Engineer: This site on a gamma-glutamylcyclotransferase AIG2-like domain-containing protein is mostly loops, with exposed hydrophobic side chains scattered among charged ones. How does a helical minibinder accommodate both?

The target sequence is MQTVFVYGTLRAGEVNDIREAAARNEIAEPNLLGTATVRGHLFDFGAYPGLVADEQGVDVIGDVYEIDDELVAVLDEIEAVFPGVEGRFLAREVMVKVDDNVVNCRFYPVTPHAAKGLPEIKSGDWVQYRTTR

The starting binder is QYSEEEKEIILRVMDEIDRNIERLKTEEDILRLLRENGVENPEIIRRLTKRWENMRRNAEAQERYRRR

This is the structural model for those sequences.
Amino acid sequence: MQTVFVYGTLRAGEVNDIREAAARNEIAEPNLLGTATVRGHLFDFGAYPGLVADEQGVDVIGDVYEIDDELVAVLDEIEAVFPGVEGRFLAREVMVKVDDNVVNCRFYPVTPHAAKGLPEIKSGDWVQYRTTR
Amino acid sequence: QYSEEEKEIILRVMDEIDRNIERLKTEEDILRLLRENGVENPEIIRRLTKRWENMRRNAEAQERYRRR
């Protein structure tokens, strides 16, 4: 079991909803632990957001799931994380607070270079931004 | 695990997929892009095709969201 923070298309009700990704791959259903925030800057890449982690940023809202280890490989493929290749998305870890618990989560930030010049989602909330833009 | 040439191809094709997703509408479109870039490694083909599939799903969802 691992814990993941998802802030974009993997969020509940979004196009790549992590629960649907698990079902398509015949992997155990993810366990939603709650919502949390990660400090940073959220950018609009058109069809998906990208988070540049930064303690000086805003609260970026996401869902926290406990997931089976098999689903991690699927998420890496969805985020196009190639072993040993520094692409647009990275696989990293961050400590987040869910209710009163601090949990170490895998998440997929983007590099600052990849986000350069793109519109910022100042609210830190992809789902709200997508539904109102 | 990937050669330096393969890494360069991966980065270039990922950018091309993301920038051109509106033009890459069918499986034949992505396969043509891969052939044009000389992608030969089957694992790289599989992963880049998965990238394209994800980007198509996102793009089609965005089109549906714009409808009222």

Analyst: Every structure and binding effect here comes from computation rather than experiment.

Engineer: What do N54V and N58I do in binder helix 3?

Analyst: The pair is computed to be favorable and becomes the current lead. Both asparagines hydrogen-bond to target Asn16, and Asn54 also to the target's Ile78 backbone. In their place, Val54 packs against Ile78 and Ile58 against target Val15 and Ala47, while binder Gln62 gains a hydrogen bond to the target's Gly46 backbone. Covering nonpolar surface may outweigh the lost bonds, though neither substitution is isolated.

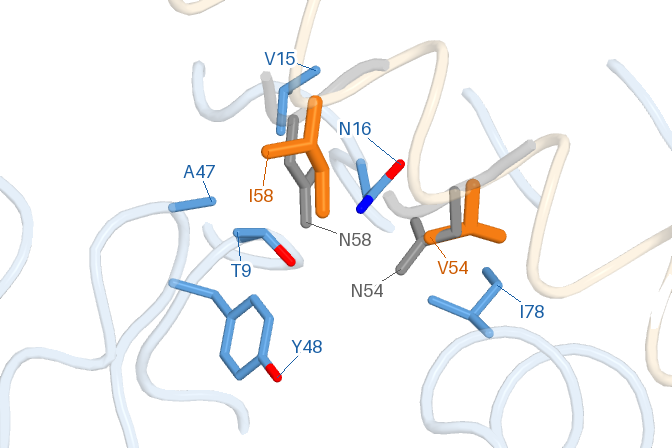
N54V and N58I near target Val15, Asn16, Ala47 and Ile78, with old side chains gray, new ones orange and target residues blue. Throughout, dashed lines are the polar contacts of just the one model drawn; the text follows the consensus of the predictions, so the two can differ.

Engineer: What about I10W in helix 1, with A61V in helix 3?

Analyst: That variant is computed to be unfavorable. Trp10 keeps isoleucine's contacts with target Phe82 and Val85, and Val61 still meets target Val15. However, binder Tyr2, Met14 and Leu48 all lose Phe82, with Met14 shifting to target Ala80. The large indole may crowd its neighbors off the ring.

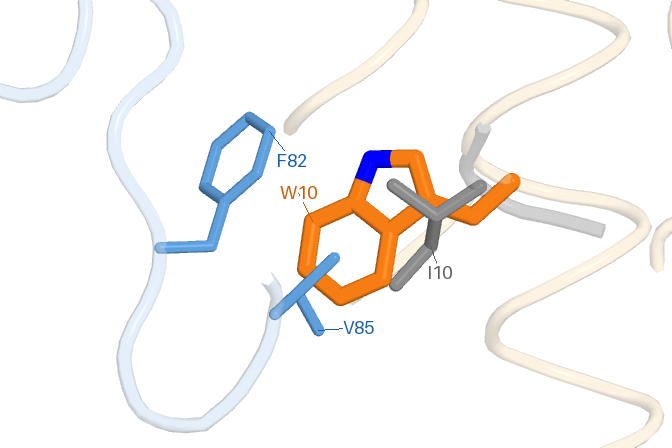
I10W beside target Phe82 and Val85.

Engineer: How do L11F and A61L fare?

Analyst: They are computed to be strongly unfavorable, and no reliable bound structure emerges. In the current lead, Leu11 in helix 1 rests on target Val85, and Ala61 on target Val15. Either spot could be too tight for a larger side chain.

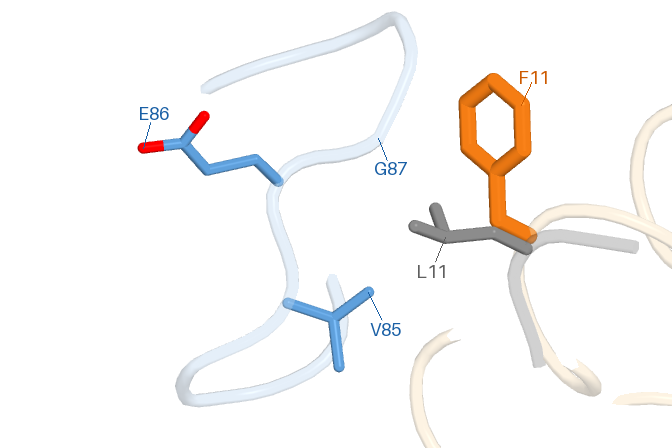
L11F near target Val85, Glu86 and Gly87.

Engineer: Suppose D18L in helix 1 joins L48K in helix 3.

Analyst: The effect is computed to be highly unfavorable, with the binder's placement left uncertain. Binder Asp18 forms a salt bridge with target Arg88, which leucine cannot do. Binder Leu48 lies against target Phe82, where lysine would bring charge into a hydrophobic cluster. Either change could be responsible.

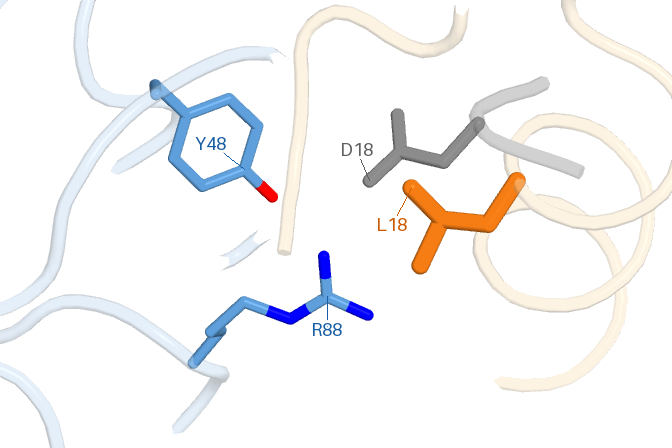
D18L near target Tyr48 and Arg88, with the variant superimposed on the earlier design's pose.

Engineer: And the adjacent helix 3 substitutions R47T and L48V?

Analyst: Together they are computed to be very unfavorable, yielding no trustworthy complex. Binder Arg47 and Leu48 both lean on target Phe82. Threonine and valine are shorter and branch near the backbone, so they may fall short of the ring and also weaken the helix.

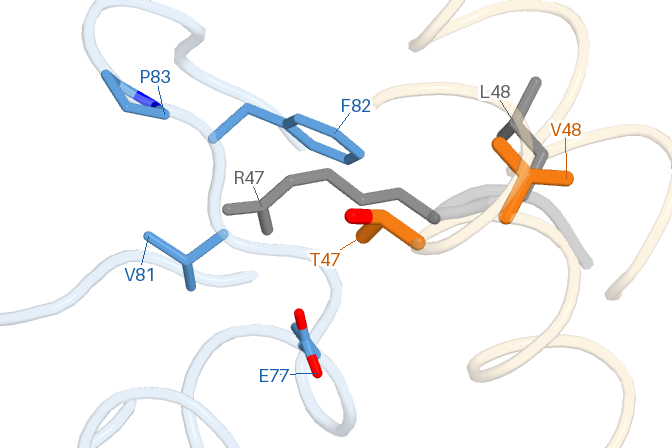
R47T and L48V near target Glu77, Val81, Phe82 and Pro83.

Engineer: What happens with R46H and M55P, also in helix 3?

Analyst: This combination is computed to be sharply unfavorable, and its binding geometry is unresolved. Binder Arg46 pairs with target Glu77, and binder Met55 covers target Tyr48. Histidine is shorter and mostly neutral, while proline lacks the backbone NH that a helix needs, so both a salt bridge and the fold may suffer.

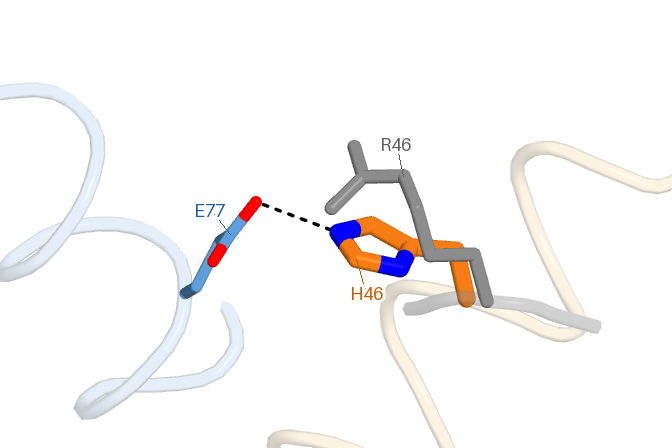
R46H near target Glu77.

Engineer: Take D18K with Q62F.

Analyst: These are computed to be unfavorable. Lys18 touches target Arg88, but puts like charges together where aspartate makes a salt bridge. Phe62, late in helix 3, packs on target Gly46 and Ala47 without glutamine's backbone hydrogen bond. Binder Arg51 and Met55 also lose target Tyr48, with Arg51 bonding to the target's Ile78 backbone instead. The added nonpolar contact apparently cannot compensate.

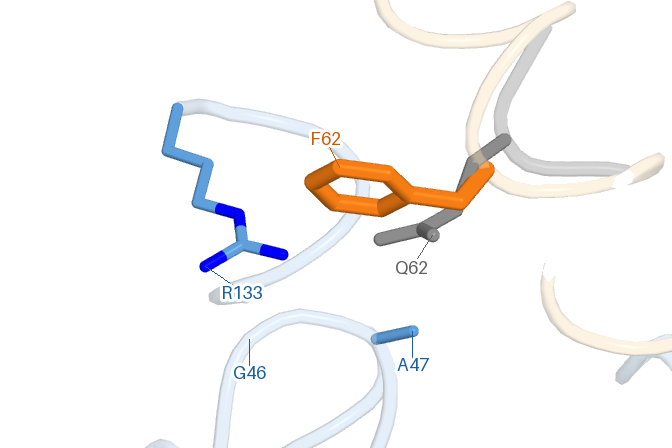
Q62F near target Gly46, Ala47 and Arg133.

Engineer: What if L11F comes with A61I?

Analyst: The result is computed to be strongly unfavorable, with no dependable docking arrangement. The binder's Leu11 and Ala61, against target Val85 and Val15, again both grow. Phe11 is common to both such variants, which makes it a suspect, but bulk at position 61 could equally explain them.

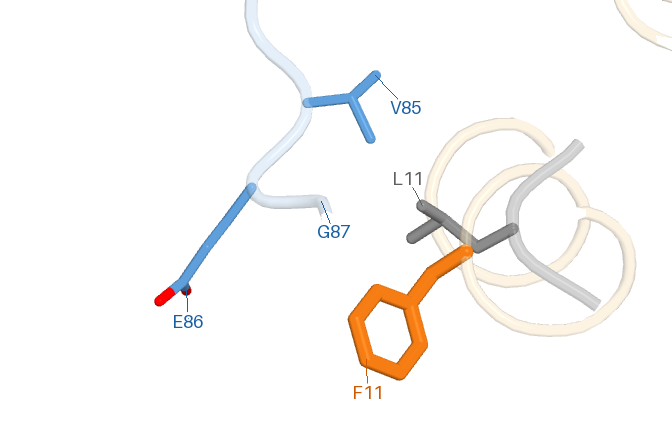
L11F alongside target Val85, Glu86 and Gly87.

Engineer: How about R46Q and K50L in helix 3?

Analyst: That pairing is computed to be unfavorable. Neutral Gln46 gives up the salt bridge to target Glu77 and finds no lasting partner. Leu50, like the lysine it replaces, only grazes Glu77. Removing positive charge beside this acid is the likely cost.

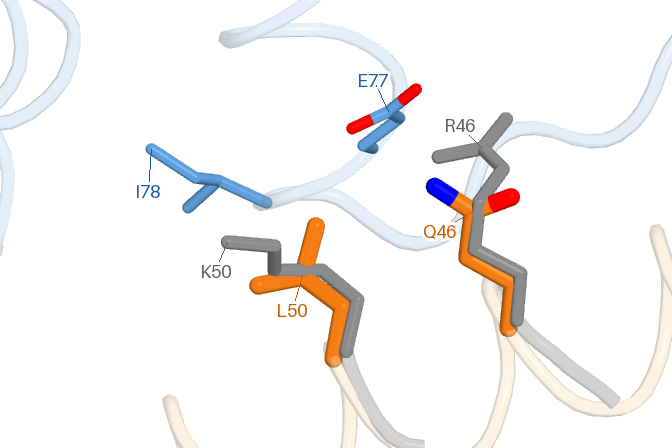
R46Q and K50L near target Glu77 and Ile78.

Engineer: And K50Y with V54L?

Analyst: The change is computed to be unfavorable. Tyr50 packs against target Glu77 and Ile78, reaching more surface than lysine, and Leu54 keeps valine's contact with Ile78. Binder Arg47 gains contact with Glu77, while binder Gln62 loses target Ala47. These contacts offer no clear explanation, but extra packing is evidently no guarantee.

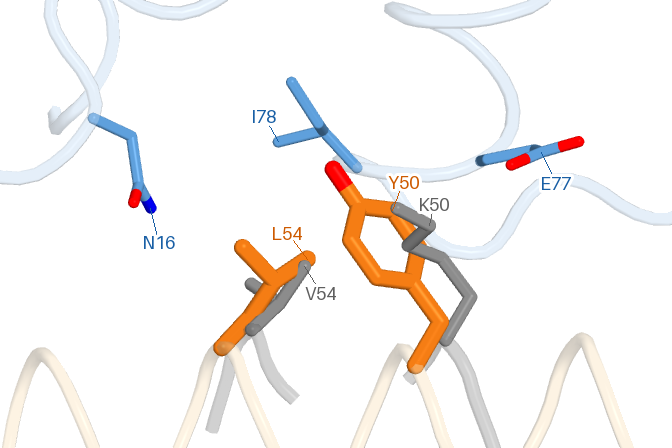
K50Y and V54L near target Asn16, Glu77 and Ile78.

Engineer: What comes of Q1S at the binder's N-terminus and M14L in helix 1?

Analyst: This variant is computed to be strongly favorable and takes over as the current lead. Neither residue at position 1 holds on to the target. Met14 touches target Phe82, whereas Leu14 spans both Phe82 and Ala80. Binder Arg51 trades its hydrogen bond with target Tyr48 for one with the Ile78 backbone. A snugger fit from the less flexible leucine is plausible, although Ser1 may contribute.

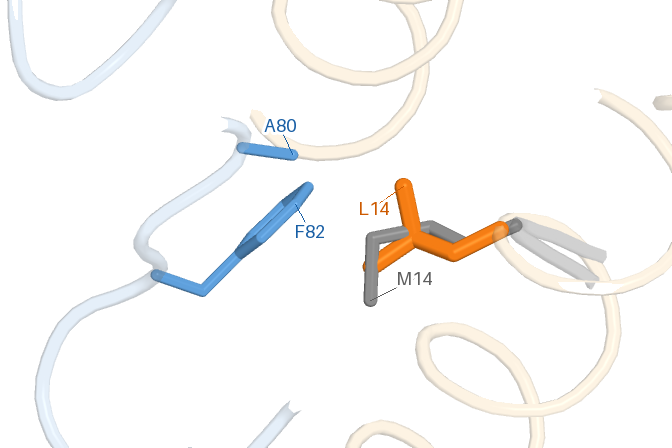
M14L beside target Ala80 and Phe82.

Engineer: What about D18E with Y65E, near the end of helix 3?

Analyst: Both together are computed to be favorable, making this the current lead. Glu18 keeps aspartate's hydrogen bond to target Tyr48 and salt bridge to target Arg88, and also packs on Tyr48. Glu65 replaces tyrosine's packing and hydrogen bond with a salt bridge to target Arg130. Facing each arginine with an acid plausibly helps, but the credit cannot be divided.

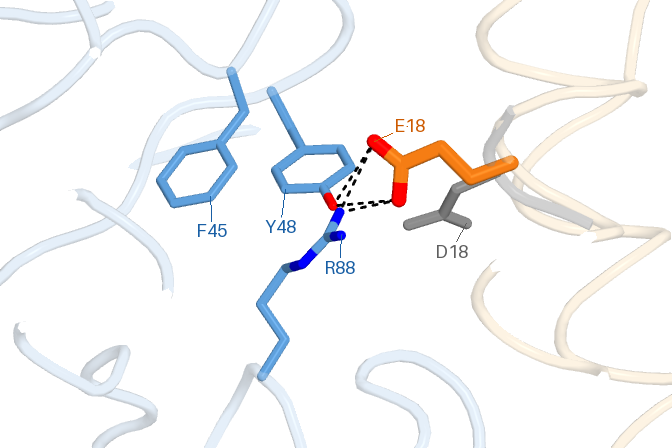
D18E near target Phe45, Tyr48 and Arg88.

Engineer: How do L11N and R47D compare?

Analyst: They are computed to be far less favorable, and the model cannot settle on a complex. Polar asparagine is a poor substitute for Leu11 against target Val85. Binder Arg47 lies along target Glu77 and Phe82 and hydrogen-bonds to the Val81 backbone. Aspartate lacks that reach and could repel Glu77.

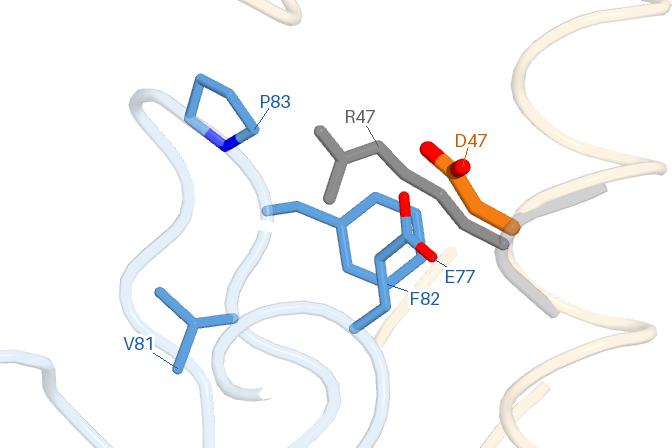
R47D near target Glu77, Val81, Phe82 and Pro83, with the variant overlaid on the earlier design's pose.

Engineer: Consider R51M and V54I in helix 3.

Analyst: The outcome is computed to be very unfavorable. Met51 preserves arginine's packing on target Ala80 but cannot donate its hydrogen bond to the target's Ile78 backbone. Ile54 touches Ile78, as valine does. Binder Met55 loses target Tyr48, while binder Lys7 gains target Gly84. The missing bond may matter, as may the extra bulk at 54.

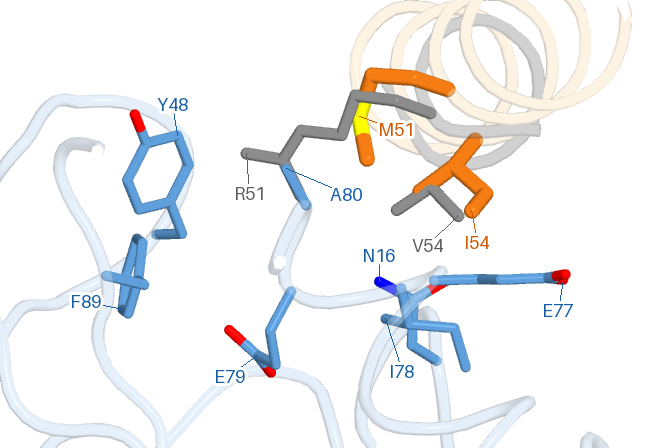
R51M and V54I near target Tyr48, Ile78, Glu79 and Ala80.

Engineer: And V54I with R47Y?

Analyst: That is computed to be strongly unfavorable too. Tyr47 retains packing on target Glu77 and Phe82 but loses the Val81 backbone bond, and Ile54 stays on target Ile78. Elsewhere, binder Tyr2, Ile10 and Gln62 lose their hold on target Pro83, Val85 and Gly46, respectively. The binder may be shifting, and since Ile54 appears in both variants, neither arginine can take sole blame.

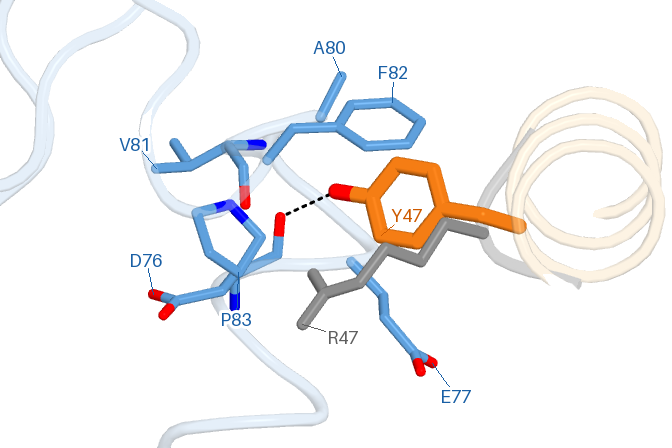
R47Y near target Glu77, Val81, Phe82 and Pro83.

Engineer: What do E18D and R51F do?

Analyst: They are computed to be unfavorable. Asp18 keeps glutamate's contacts with target Tyr48 and Arg88, even the packing. Phe51 still covers target Ala80 but loses the Ile78 backbone bond, and binder Gln62 loses its bond to target Gly46. That points tentatively to position 51, where methionine also removes a hydrogen-bond donor.

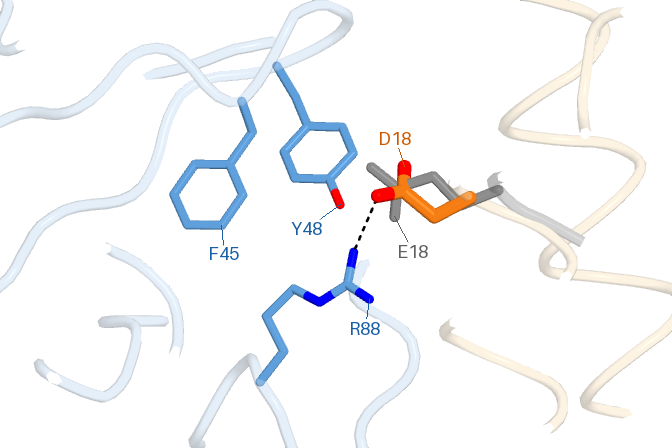
E18D near target Phe45, Tyr48 and Arg88.

Engineer: Which design comes out best overall?

Analyst: The one carrying Q1S, M14L, D18E, N54V, N58I and Y65E. Its interface is modelled with confidence, and its predicted binding is far more favorable than the starting binder's.

Its sequence is SYSEEEKEIILRVLDEIERNIERLKTEEDILRLLRENGVENPEIIRRLTKRWEVMRRIAEAQERERRR

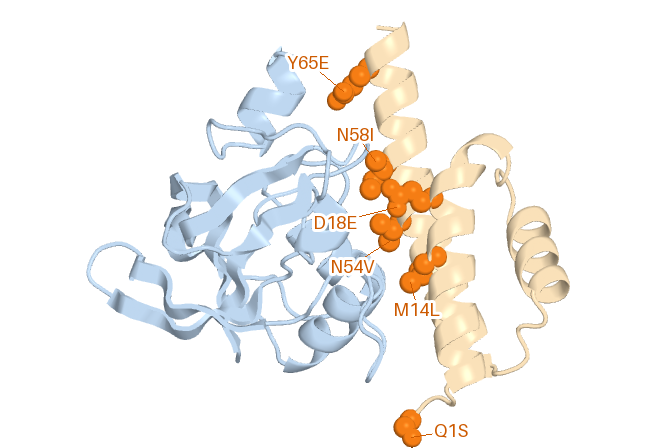
The whole final complex, with the target pale blue, the binder pale orange and side chains that differ from the start as orange spheres.

Engineer: So what does this target want from a binder?

Analyst: The predictions favor moderately sized aliphatic side chains on its hydrophobic patches. Binder Ile10, Leu11, Leu14 and Leu48, joined by Tyr2, cover the target loop bearing Ala80, Phe82 and Val85. Binder Val54, Met55, Ile58 and Ala61 meet target Ile78, Tyr48, Ala47 and Val15, respectively.

Around those patches, they favor complementary charges: binder Arg46 for target Glu77, and binder Glu18 and Glu65 for target Arg88 and Arg130. Binder Arg47, Arg51 and Gln62 supply hydrogen bonds to the target's backbone.

They weigh against added bulk at binder positions 10, 11 and 61, anything larger than valine at 54, polar replacements for the interface leucines, proline within helix 3, and losing the acid at 18 or the arginines at 46, 47 and 51. Because the substitutions come in pairs, each preference at a single position remains an inference.